Editing a nanobody against limonene-1,2-epoxide hydrolase

The starting design is a nanobody (VHH) modelled against limonene-1,2-epoxide hydrolase from Pseudomonadota. Nothing here is measured: the structures and the effects of the edits all come from computer prediction.

Target sequence: MTNIPAVRAFCEAWTSRDAEKIAALMTEDCFYHNVPMEPVVGRPAITQFIRGFLGDAQTVDFEILSIAEAEDGTVLTERVDHFDYGGRRVALPVMGSFKLKDGLVARWLDYFDMAPFAGAAAE

Starting binder sequence: QVQLQESGGGLVQAGGSLRVSCAASGRGFGGYSMAWFRQAPGKEREFLAAMAIFGVTEYGDSVRGRFTISRDYAKNSVDLQLDGLRPEDTAVYYCAARRSLRLTTDESEFDYWGQGTQVTVSS

This is the structural model for those sequences.
């Protein structure tokens, strides 16, 4: 048994930048938590979160560096998440944890460091 | 383009709490840094709080520990929770946005401003 293909497909769906397509791969009551931020619960709220976060992003690419499945079926990913907001680019190292139910993402936690974006600076 | 509309201002007694909201129209604002400022009559505009990508935040010294900036992605808004209010917090509260992934506290760096919402704290 492996949940890895479902998680790879979920990460790939982000390339579409289609919030409804992405959320369709999640359960109705999914728990989505970017750990430095507040959690978002439920497909309707998650869809709106994704839509707002992506905003005017021109490209999104979740680059999976390593992926593993734990004994209980939890999938762990080491990723670099790439976003391009009109030439303003970010490459965010992320550790992700995915629990699945019936092939859909039911709980998604992303751990990442906010320090590169902290502090006051004039551009 | 981002268009900003503040709401939630009003009259509150000293020691009380209030939540002001800044609704962003158009695209989602994932690629924008957002901030709250205030201006009392006869005073210069004062930085209160800012939020950049991934939830990175900074607060002005006078409000640190009392005010909390957050996002509501379902409403496409950036909120400021005002706790422990004092008469000296009476001001017009302004929301601002900047097309940058990096945090700044400098009001001259922000390109888009709302019309403001009045907060009045009675003794």
């Amino acid at each position: 048994m492996t949940n890895i293909p479902a998680v790879r497909a979920f990460c790939e769906a982000w390339t579409s930048r289609d919030a409804e397509k992405i959320a369709a791969l999640m359960t109705e009551d999914c728990f989505y938590h970017n750990v430095p931020m507040e959690p978002v619960v439920g497909r309707p709220a998650i869809t709106q979160f994704i839509r707002g976060f992506l905003g005017d992003a021109q490209t999104v690419d979740f680059e999976i560096l390593s992926i593993a499945e734990a004994e209980d079926g939890t999938v762990l990913t080491e990723r670099v998440d790439h976003f391009d907001y009109g030439g303003r680019r970010v490459a965010l190292p992320v550790m992700g944890s995915f629990k699945l139910k019936d092939g859909l993402v039911a709980r998604w936690l992303d751990y990442f460091d906010m320090a590169p974006f902290a502090g006051a600076a004039a551009e | 383009q981002v268009q900003l509309q503040e709401s939630g201002g009003g009259l509150v007694q000293a020691g009380g709490s209030l939540r002001v909201s800044c609704a962003a129209s158009g695209r989602g604002f994932g690629g924008y840094s957002m901030a709250w400022f205030r201006q009392a009559p006869g005073k210069e505009r004062e930085f209160l709080a800012a939020m950049a990508i991934f939830g990175v935040t900074e607060y002005g010294d006078s409000v640190r520990g009392r005010f909390t900036i957050s996002r509501d992605y379902a409403k496409n808004s950036v909120d400021l929770q005002l706790d422990g209010l004092r008469p000296e917090d009476t001001a017009v509260y302004y929301c601002a946005a900047r097309r940058s992934l990096r945090l700044t506290t400098d009001e001259s760096e922000f390109d888009y401003w709302g019309q403001g919402t009045q907060v009045t704290v009675s003794s």

Residues are numbered sequentially along each chain, not by an antibody scheme. The binder's CDR2 sets Ile53, Phe54 and Val56 against a hydrophobic patch that includes the target's Phe53, Phe83, Leu92, Phe112, Met114 and Phe117. Its framework residues Tyr73 and Ala74 rest along the target helix bearing Gln48, Phe49 and Gly52. Arg27 in CDR1 and Arg99 in CDR3 form salt bridges with target Asp56, while binder Leu101 lies across the target's Tyr85, Arg88 and Val90. Each mutant is made from, and compared with, the best design so far.

1. Problem: Is G30V predicted to be affinity-enhancing, affinity-reducing or neutral? Solution: Neutral. Gly30, in CDR1, makes a backbone hydrogen bond with target Gly52. Valine instead touches the target's Phe53 and Tyr85, while binder Leu101 loses contact with Tyr85. The gains and losses seem to cancel, and the starting design stays.

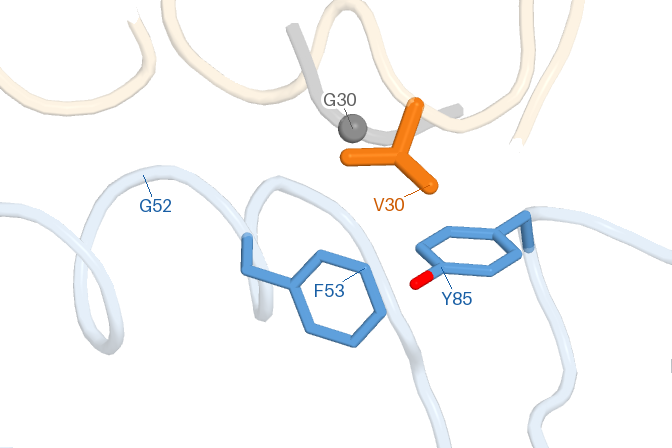
G30V beside target Gly52, Phe53 and Tyr85, with the old side chain gray, the new one orange and the target's residues blue. In every panel, a dashed line is a polar contact in that particular model; the text follows the consensus of the predictions, so the two can differ.

2. Problem: Plainly, is G31R expected to help or harm binding? Solution: It harms it greatly. Gly31, also in CDR1, only grazes the target's Asp56, Tyr85 and Arg88. With arginine there is no reliable model of the complex, so contacts cannot explain the result, though lack of room is a plausible cause. The edit is dropped.

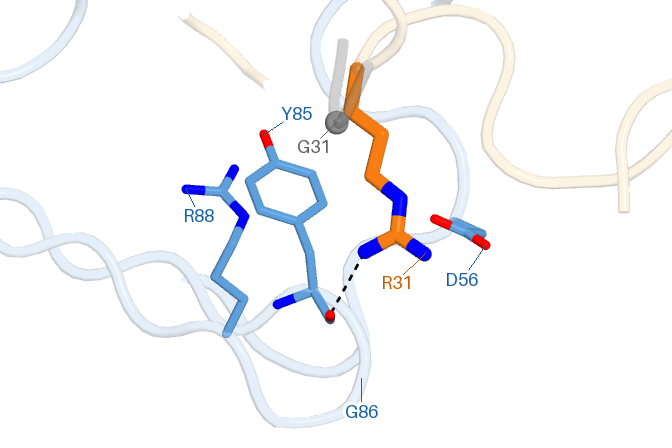
G31R with target Asp56, Tyr85, Gly86 and Arg88.

3. Problem: Is G31I likely to strengthen binding? Solution: No, it is predicted to weaken it. Isoleucine leans on target Tyr85, which glycine hardly reaches, but binder Leu101 loses its own contact with that ring. A side chain here may compete for space already in use. Gly31 stays.

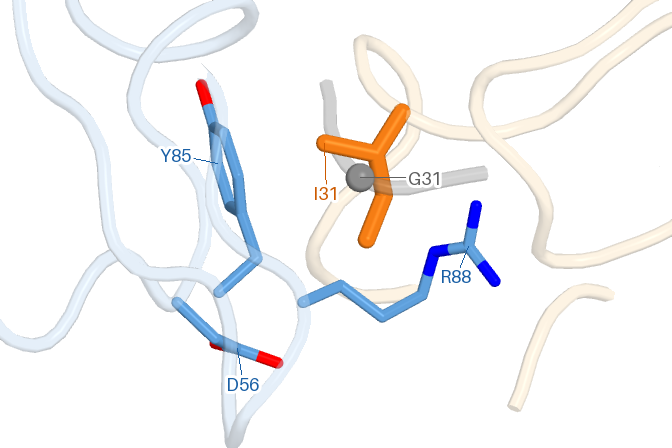
G31I with target Asp56, Tyr85 and Arg88.

4. Problem: Is L101M favourable or unfavourable for predicted binding? Solution: Neither; it looks neutral. Methionine at this CDR3 position meets the same target residues as leucine: Tyr85, Arg88 and Val90. Either hydrophobic side chain apparently covers this stretch of strand adequately, and Leu101 is kept.

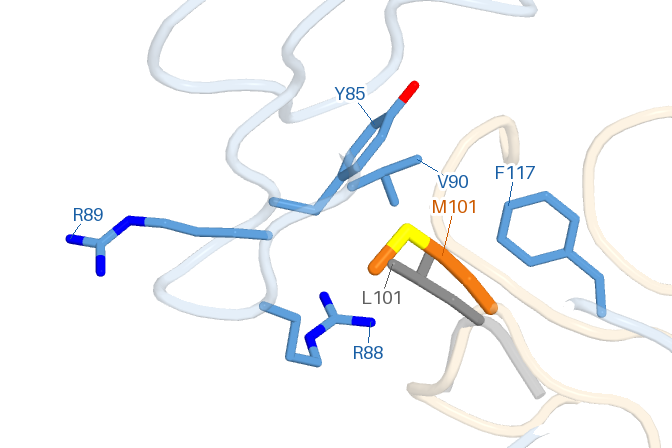
L101M with target Tyr85, Arg88, Arg89, Val90 and Phe117.

5. Problem: If R102Y goes into the binder, is the modelled complex more or less stable? Solution: More stable. Arg102, in CDR3, only brushes target Ala121, whereas tyrosine lies against Pro116, Phe117, Ala121 and Glu123 near the target's C-terminus. An uncharged side chain with a polar tip may suit this mixed surface. This mutant becomes the best design so far.

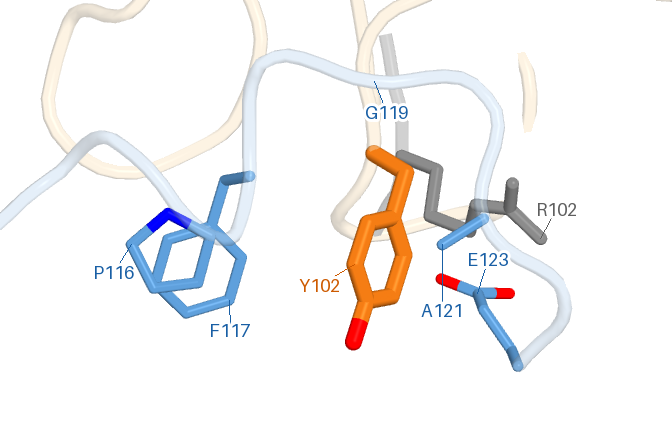
R102Y with target Pro116, Phe117, Ala121 and Glu123.

6. Problem: With Tyr102 in place, is G30V predicted to give a better, worse or equivalent binder? Solution: Equivalent. Valine again trades the backbone bond to target Gly52 for contact with target Phe53 and Tyr85. Among other adjustments, binder Gly31 gains a backbone hydrogen bond to target Arg88, but binder Arg99 loses its salt bridge and binder Ile53 leaves target Phe53. The edit is not kept.

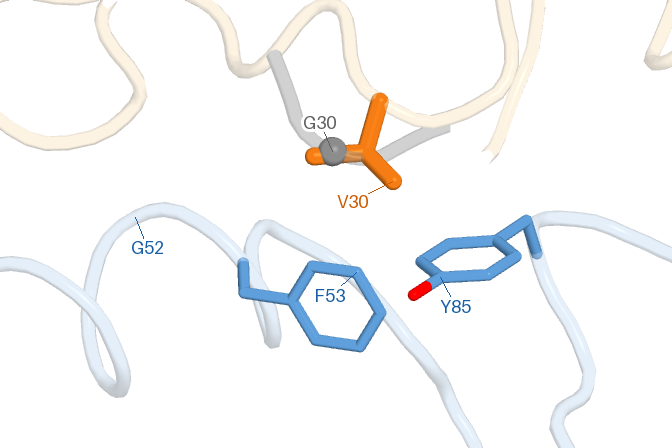
G30V in the Tyr102 design, with target Gly52, Phe53 and Tyr85.

7. Problem: How is S100K classified for predicted affinity: enhancing, reducing or neutral? Solution: Strongly affinity-reducing. Ser100, in CDR3, hydrogen-bonds to target Glu123. Lysine might seem a natural partner for glutamate, yet the mutant cannot be placed on the target with confidence. Its length, or the charge of target Arg88 nearby, could be responsible. Ser100 stays.

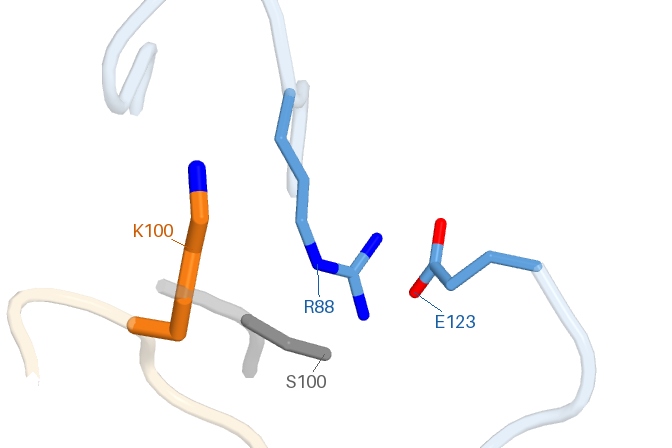
S100K with target Arg88 and Glu123.

8. Problem: Does G30L help or harm predicted binding? Solution: It harms it badly. Leucine gives up the backbone bond to target Gly52 and reaches target Phe53, but not Tyr85 as valine does. The binder's Tyr73 and Ala74 also lose contact with target Phe53 and Gln48, respectively. The longer side chain may push the framework off the helix, and it is discarded.

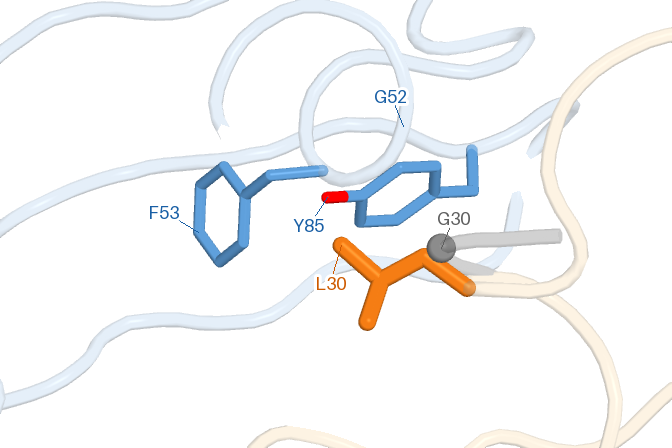
G30L with target Gly52, Phe53 and Tyr85.

9. Problem: Is G31D likely to strengthen binding? Solution: No, the prediction is much weaker binding. Gly31 sits lightly against target Tyr85, and with aspartate the binder's placement becomes uncertain. Since positive, negative and hydrophobic replacements all do worse, the likely issue is space or glycine's backbone flexibility more than charge. Gly31 remains.

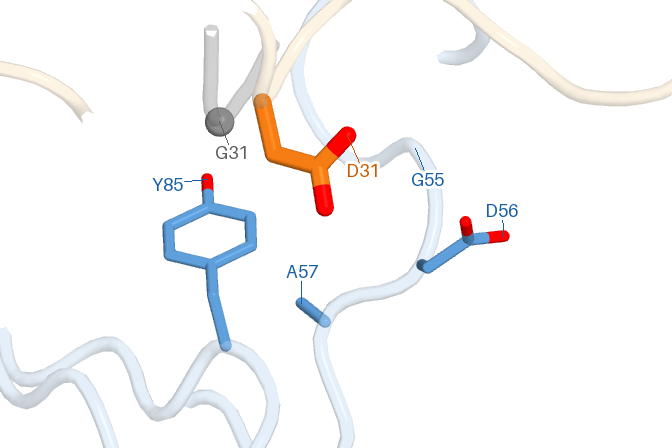
G31D with target Gly55, Asp56, Ala57 and Tyr85.

10. Problem: Does Y102F look favourable or unfavourable for binding in the model? Solution: Very unfavourable. Only a hydroxyl is removed, yet the binder shifts. The ring keeps target Phe117 but exchanges Pro116, Ala121 and Glu123 for Arg88 and Val90. Binder Gly30 loses its backbone bond, binder Tyr73 loses target Gly52 and Phe53, and binder Arg27 approaches the like-charged target Arg51. A polar group at position 102 may help hold the loop in place. Tyr102 stays.

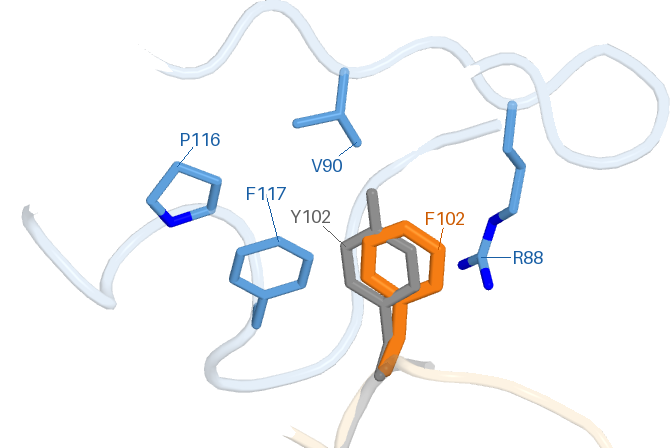
Y102F with target Arg88, Val90, Pro116 and Phe117, the two designs superimposed.

11. Problem: With G55E, is the complex predicted to be more or less stable? Solution: Much more stable. The binder's Gly55, in CDR2, scarcely reaches target Met114, while glutamate lies against target Met37. Binder Tyr73 moves from target Met37 and Phe53 to Gln48, which binder Ala74 releases, and binder Arg27 meets the target's Gly55. No new salt bridge appears, so the glutamate's carbon chain may matter, though these contacts only partly explain so large a gain. This is now the best design so far.

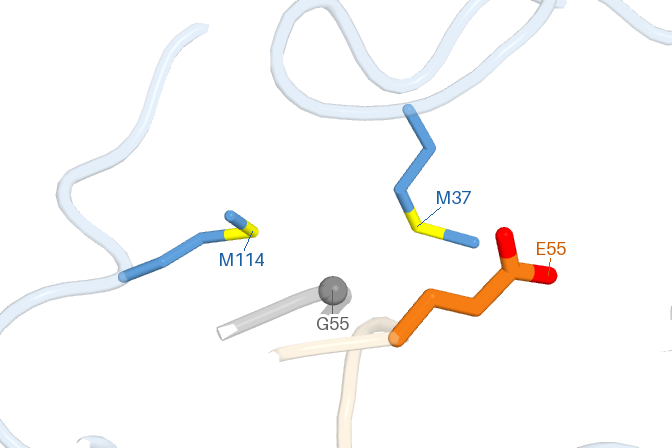
G55E with target Met37 and Met114.

12. Problem: Is V56A expected to make a better, worse or equivalent binder? Solution: A worse one. Val56, in CDR2, nestles against the target's Met114, Phe117 and Ala118. Alanine retains only a faint touch on Met114, probably leaving this hydrophobic surface poorly covered. Val56 is kept.

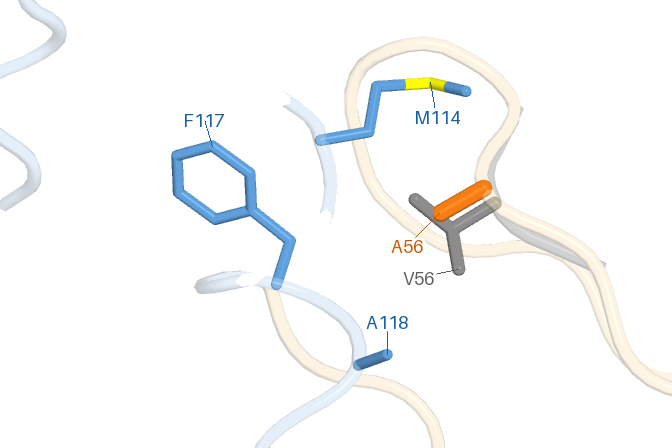
V56A with target Met114, Phe117 and Ala118.

13. Problem: Does L103K enhance predicted affinity, reduce it or leave it unchanged? Solution: It reduces it. Leu103, in CDR3, now makes a backbone hydrogen bond with target Phe117 and rests on target Ala118. Lysine still touches Ala118 and bonds to its backbone, but the Phe117 bond is gone. Binder Arg99 gains contact with target Arg88. A charge seems a poor exchange for leucine here, and the edit is dropped.

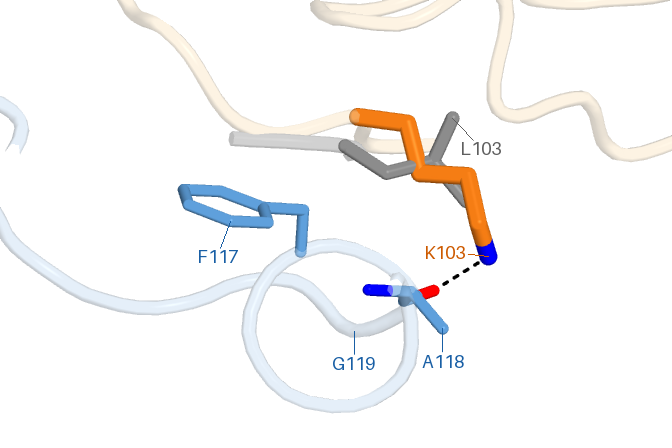
L103K with target Phe117, Ala118 and Gly119.

14. Problem: Is F54W/L103I expected to help or harm binding? Solution: It harms it. In CDR2, tryptophan keeps phenylalanine's contacts with the target's Phe53, Leu92, Phe112, Met114 and Phe117, and adds Met37 and Phe83. Ile103 preserves the backbone bond to target Phe117 and adds contact with target Gly119. These wider contacts do not explain the decline, and neither edit can be blamed alone. Both are dropped.

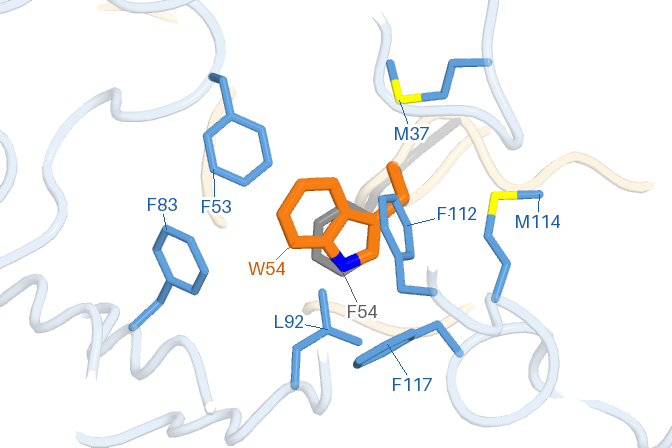
F54W with target Met37, Phe53, Phe83, Leu92, Phe112, Met114 and Phe117.

15. Problem: Is F29N/G30V likely to strengthen binding? Solution: Yes, according to the prediction. CDR1 position 29 stays peripheral, grazing target Gly52 before and Asp56 after. Val30 replaces the Gly52 bond with contact to target Phe53 and Tyr85 and a backbone hydrogen bond to Asp56. Binder Gly31 gains backbone bonds to target Asp56 and Arg88, although binder Arg99 loses one to Arg88. The loop appears better anchored. G30V alone is neutral in earlier designs and F29N is untested alone, so the credit goes to the pair, which is carried forward.

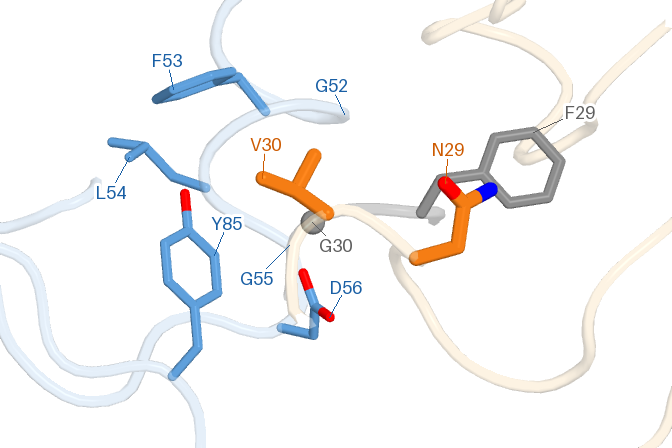
F29N/G30V with target Gly52, Phe53, Asp56 and Tyr85.

16. Problem: Is Y102N favourable or unfavourable for predicted binding? Solution: Neither; it appears neutral. Tyrosine here rests on target Pro116 and Phe117, while asparagine touches and hydrogen-bonds to target Glu123. The polar contact seems to compensate for the lost ring, consistent with a preference for an uncharged polar group. Tyr102 is retained.

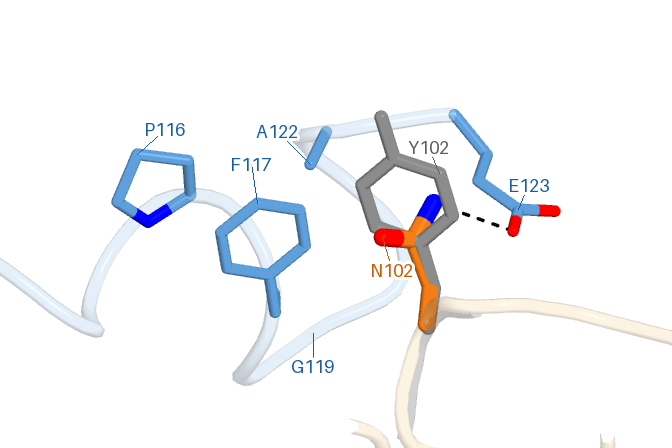
Y102N with target Pro116, Phe117 and Glu123.

17. Problem: If G31L/L103Y goes into the binder, is the modelled complex more or less stable? Solution: Far less stable. Beforehand, Gly31 makes backbone bonds to target Asp56 and Arg88, and Leu103 holds target Phe117 and Ala118. The mutant has no trustworthy placement to compare. Earlier results make position 31 a suspect, but the two effects cannot be separated. Neither edit is kept.

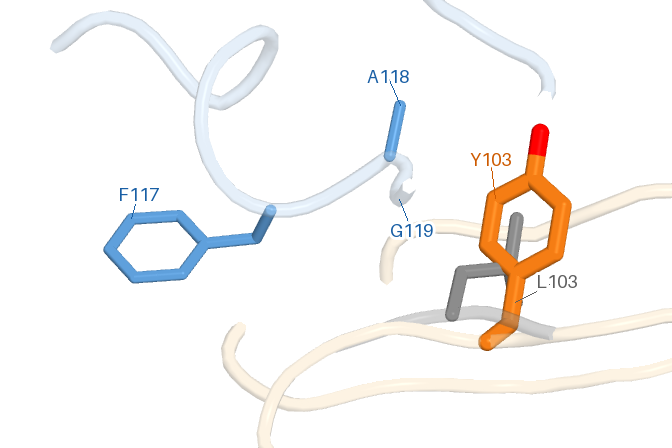
L103Y with target Phe117, Ala118 and Gly119, superimposed on the earlier design's pose.

The best design overall is mutant 15, carrying F29N/G30V/G55E/R102Y. It is predicted to bind far better than the start, and its interface is modelled with confidence.

Final binder sequence: QVQLQESGGGLVQAGGSLRVSCAASGRGNVGYSMAWFRQAPGKEREFLAAMAIFEVTEYGDSVRGRFTISRDYAKNSVDLQLDGLRPEDTAVYYCAARRSLYLTTDESEFDYWGQGTQVTVSS

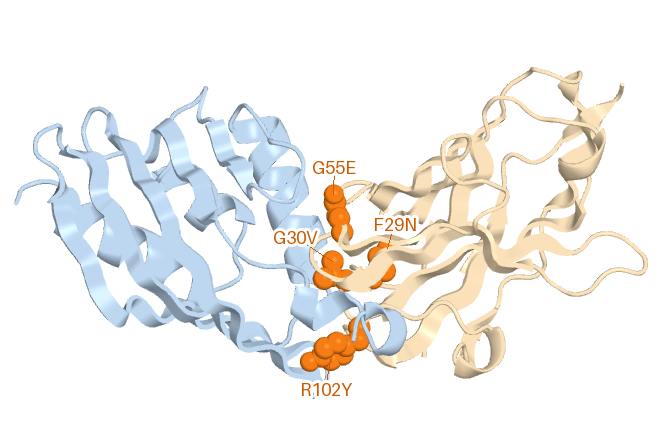
The final complex, with the target pale blue, the binder pale orange and the side chains that differ from the start as orange spheres.

For this target, the predictions favour hydrophobic cover of the patch around its Phe53, Leu92, Phe112, Met114 and Phe117, supplied by the binder's Ile53, Phe54 and Val56. Beside these, binder Glu55 suits target Met37, and framework Tyr73 and Ala74 line the neighbouring helix. In CDR1, they favour Asn29 paired with a compact Val30, followed by Gly31, with the backbone bonding to target Asp56 and Arg88. In CDR3, they favour serine at 100, leucine or methionine at 101 over target Tyr85 and Val90, tyrosine or asparagine at 102, and leucine at 103 against target Phe117 and Ala118.

The predictions argue against replacing binder Gly31, lengthening position 30 to leucine, shrinking Val56, putting lysine at 100 or 103, or removing the hydroxyl of Tyr102. They also disfavour F54W/L103I, which shows that touching more of this target need not improve predicted binding.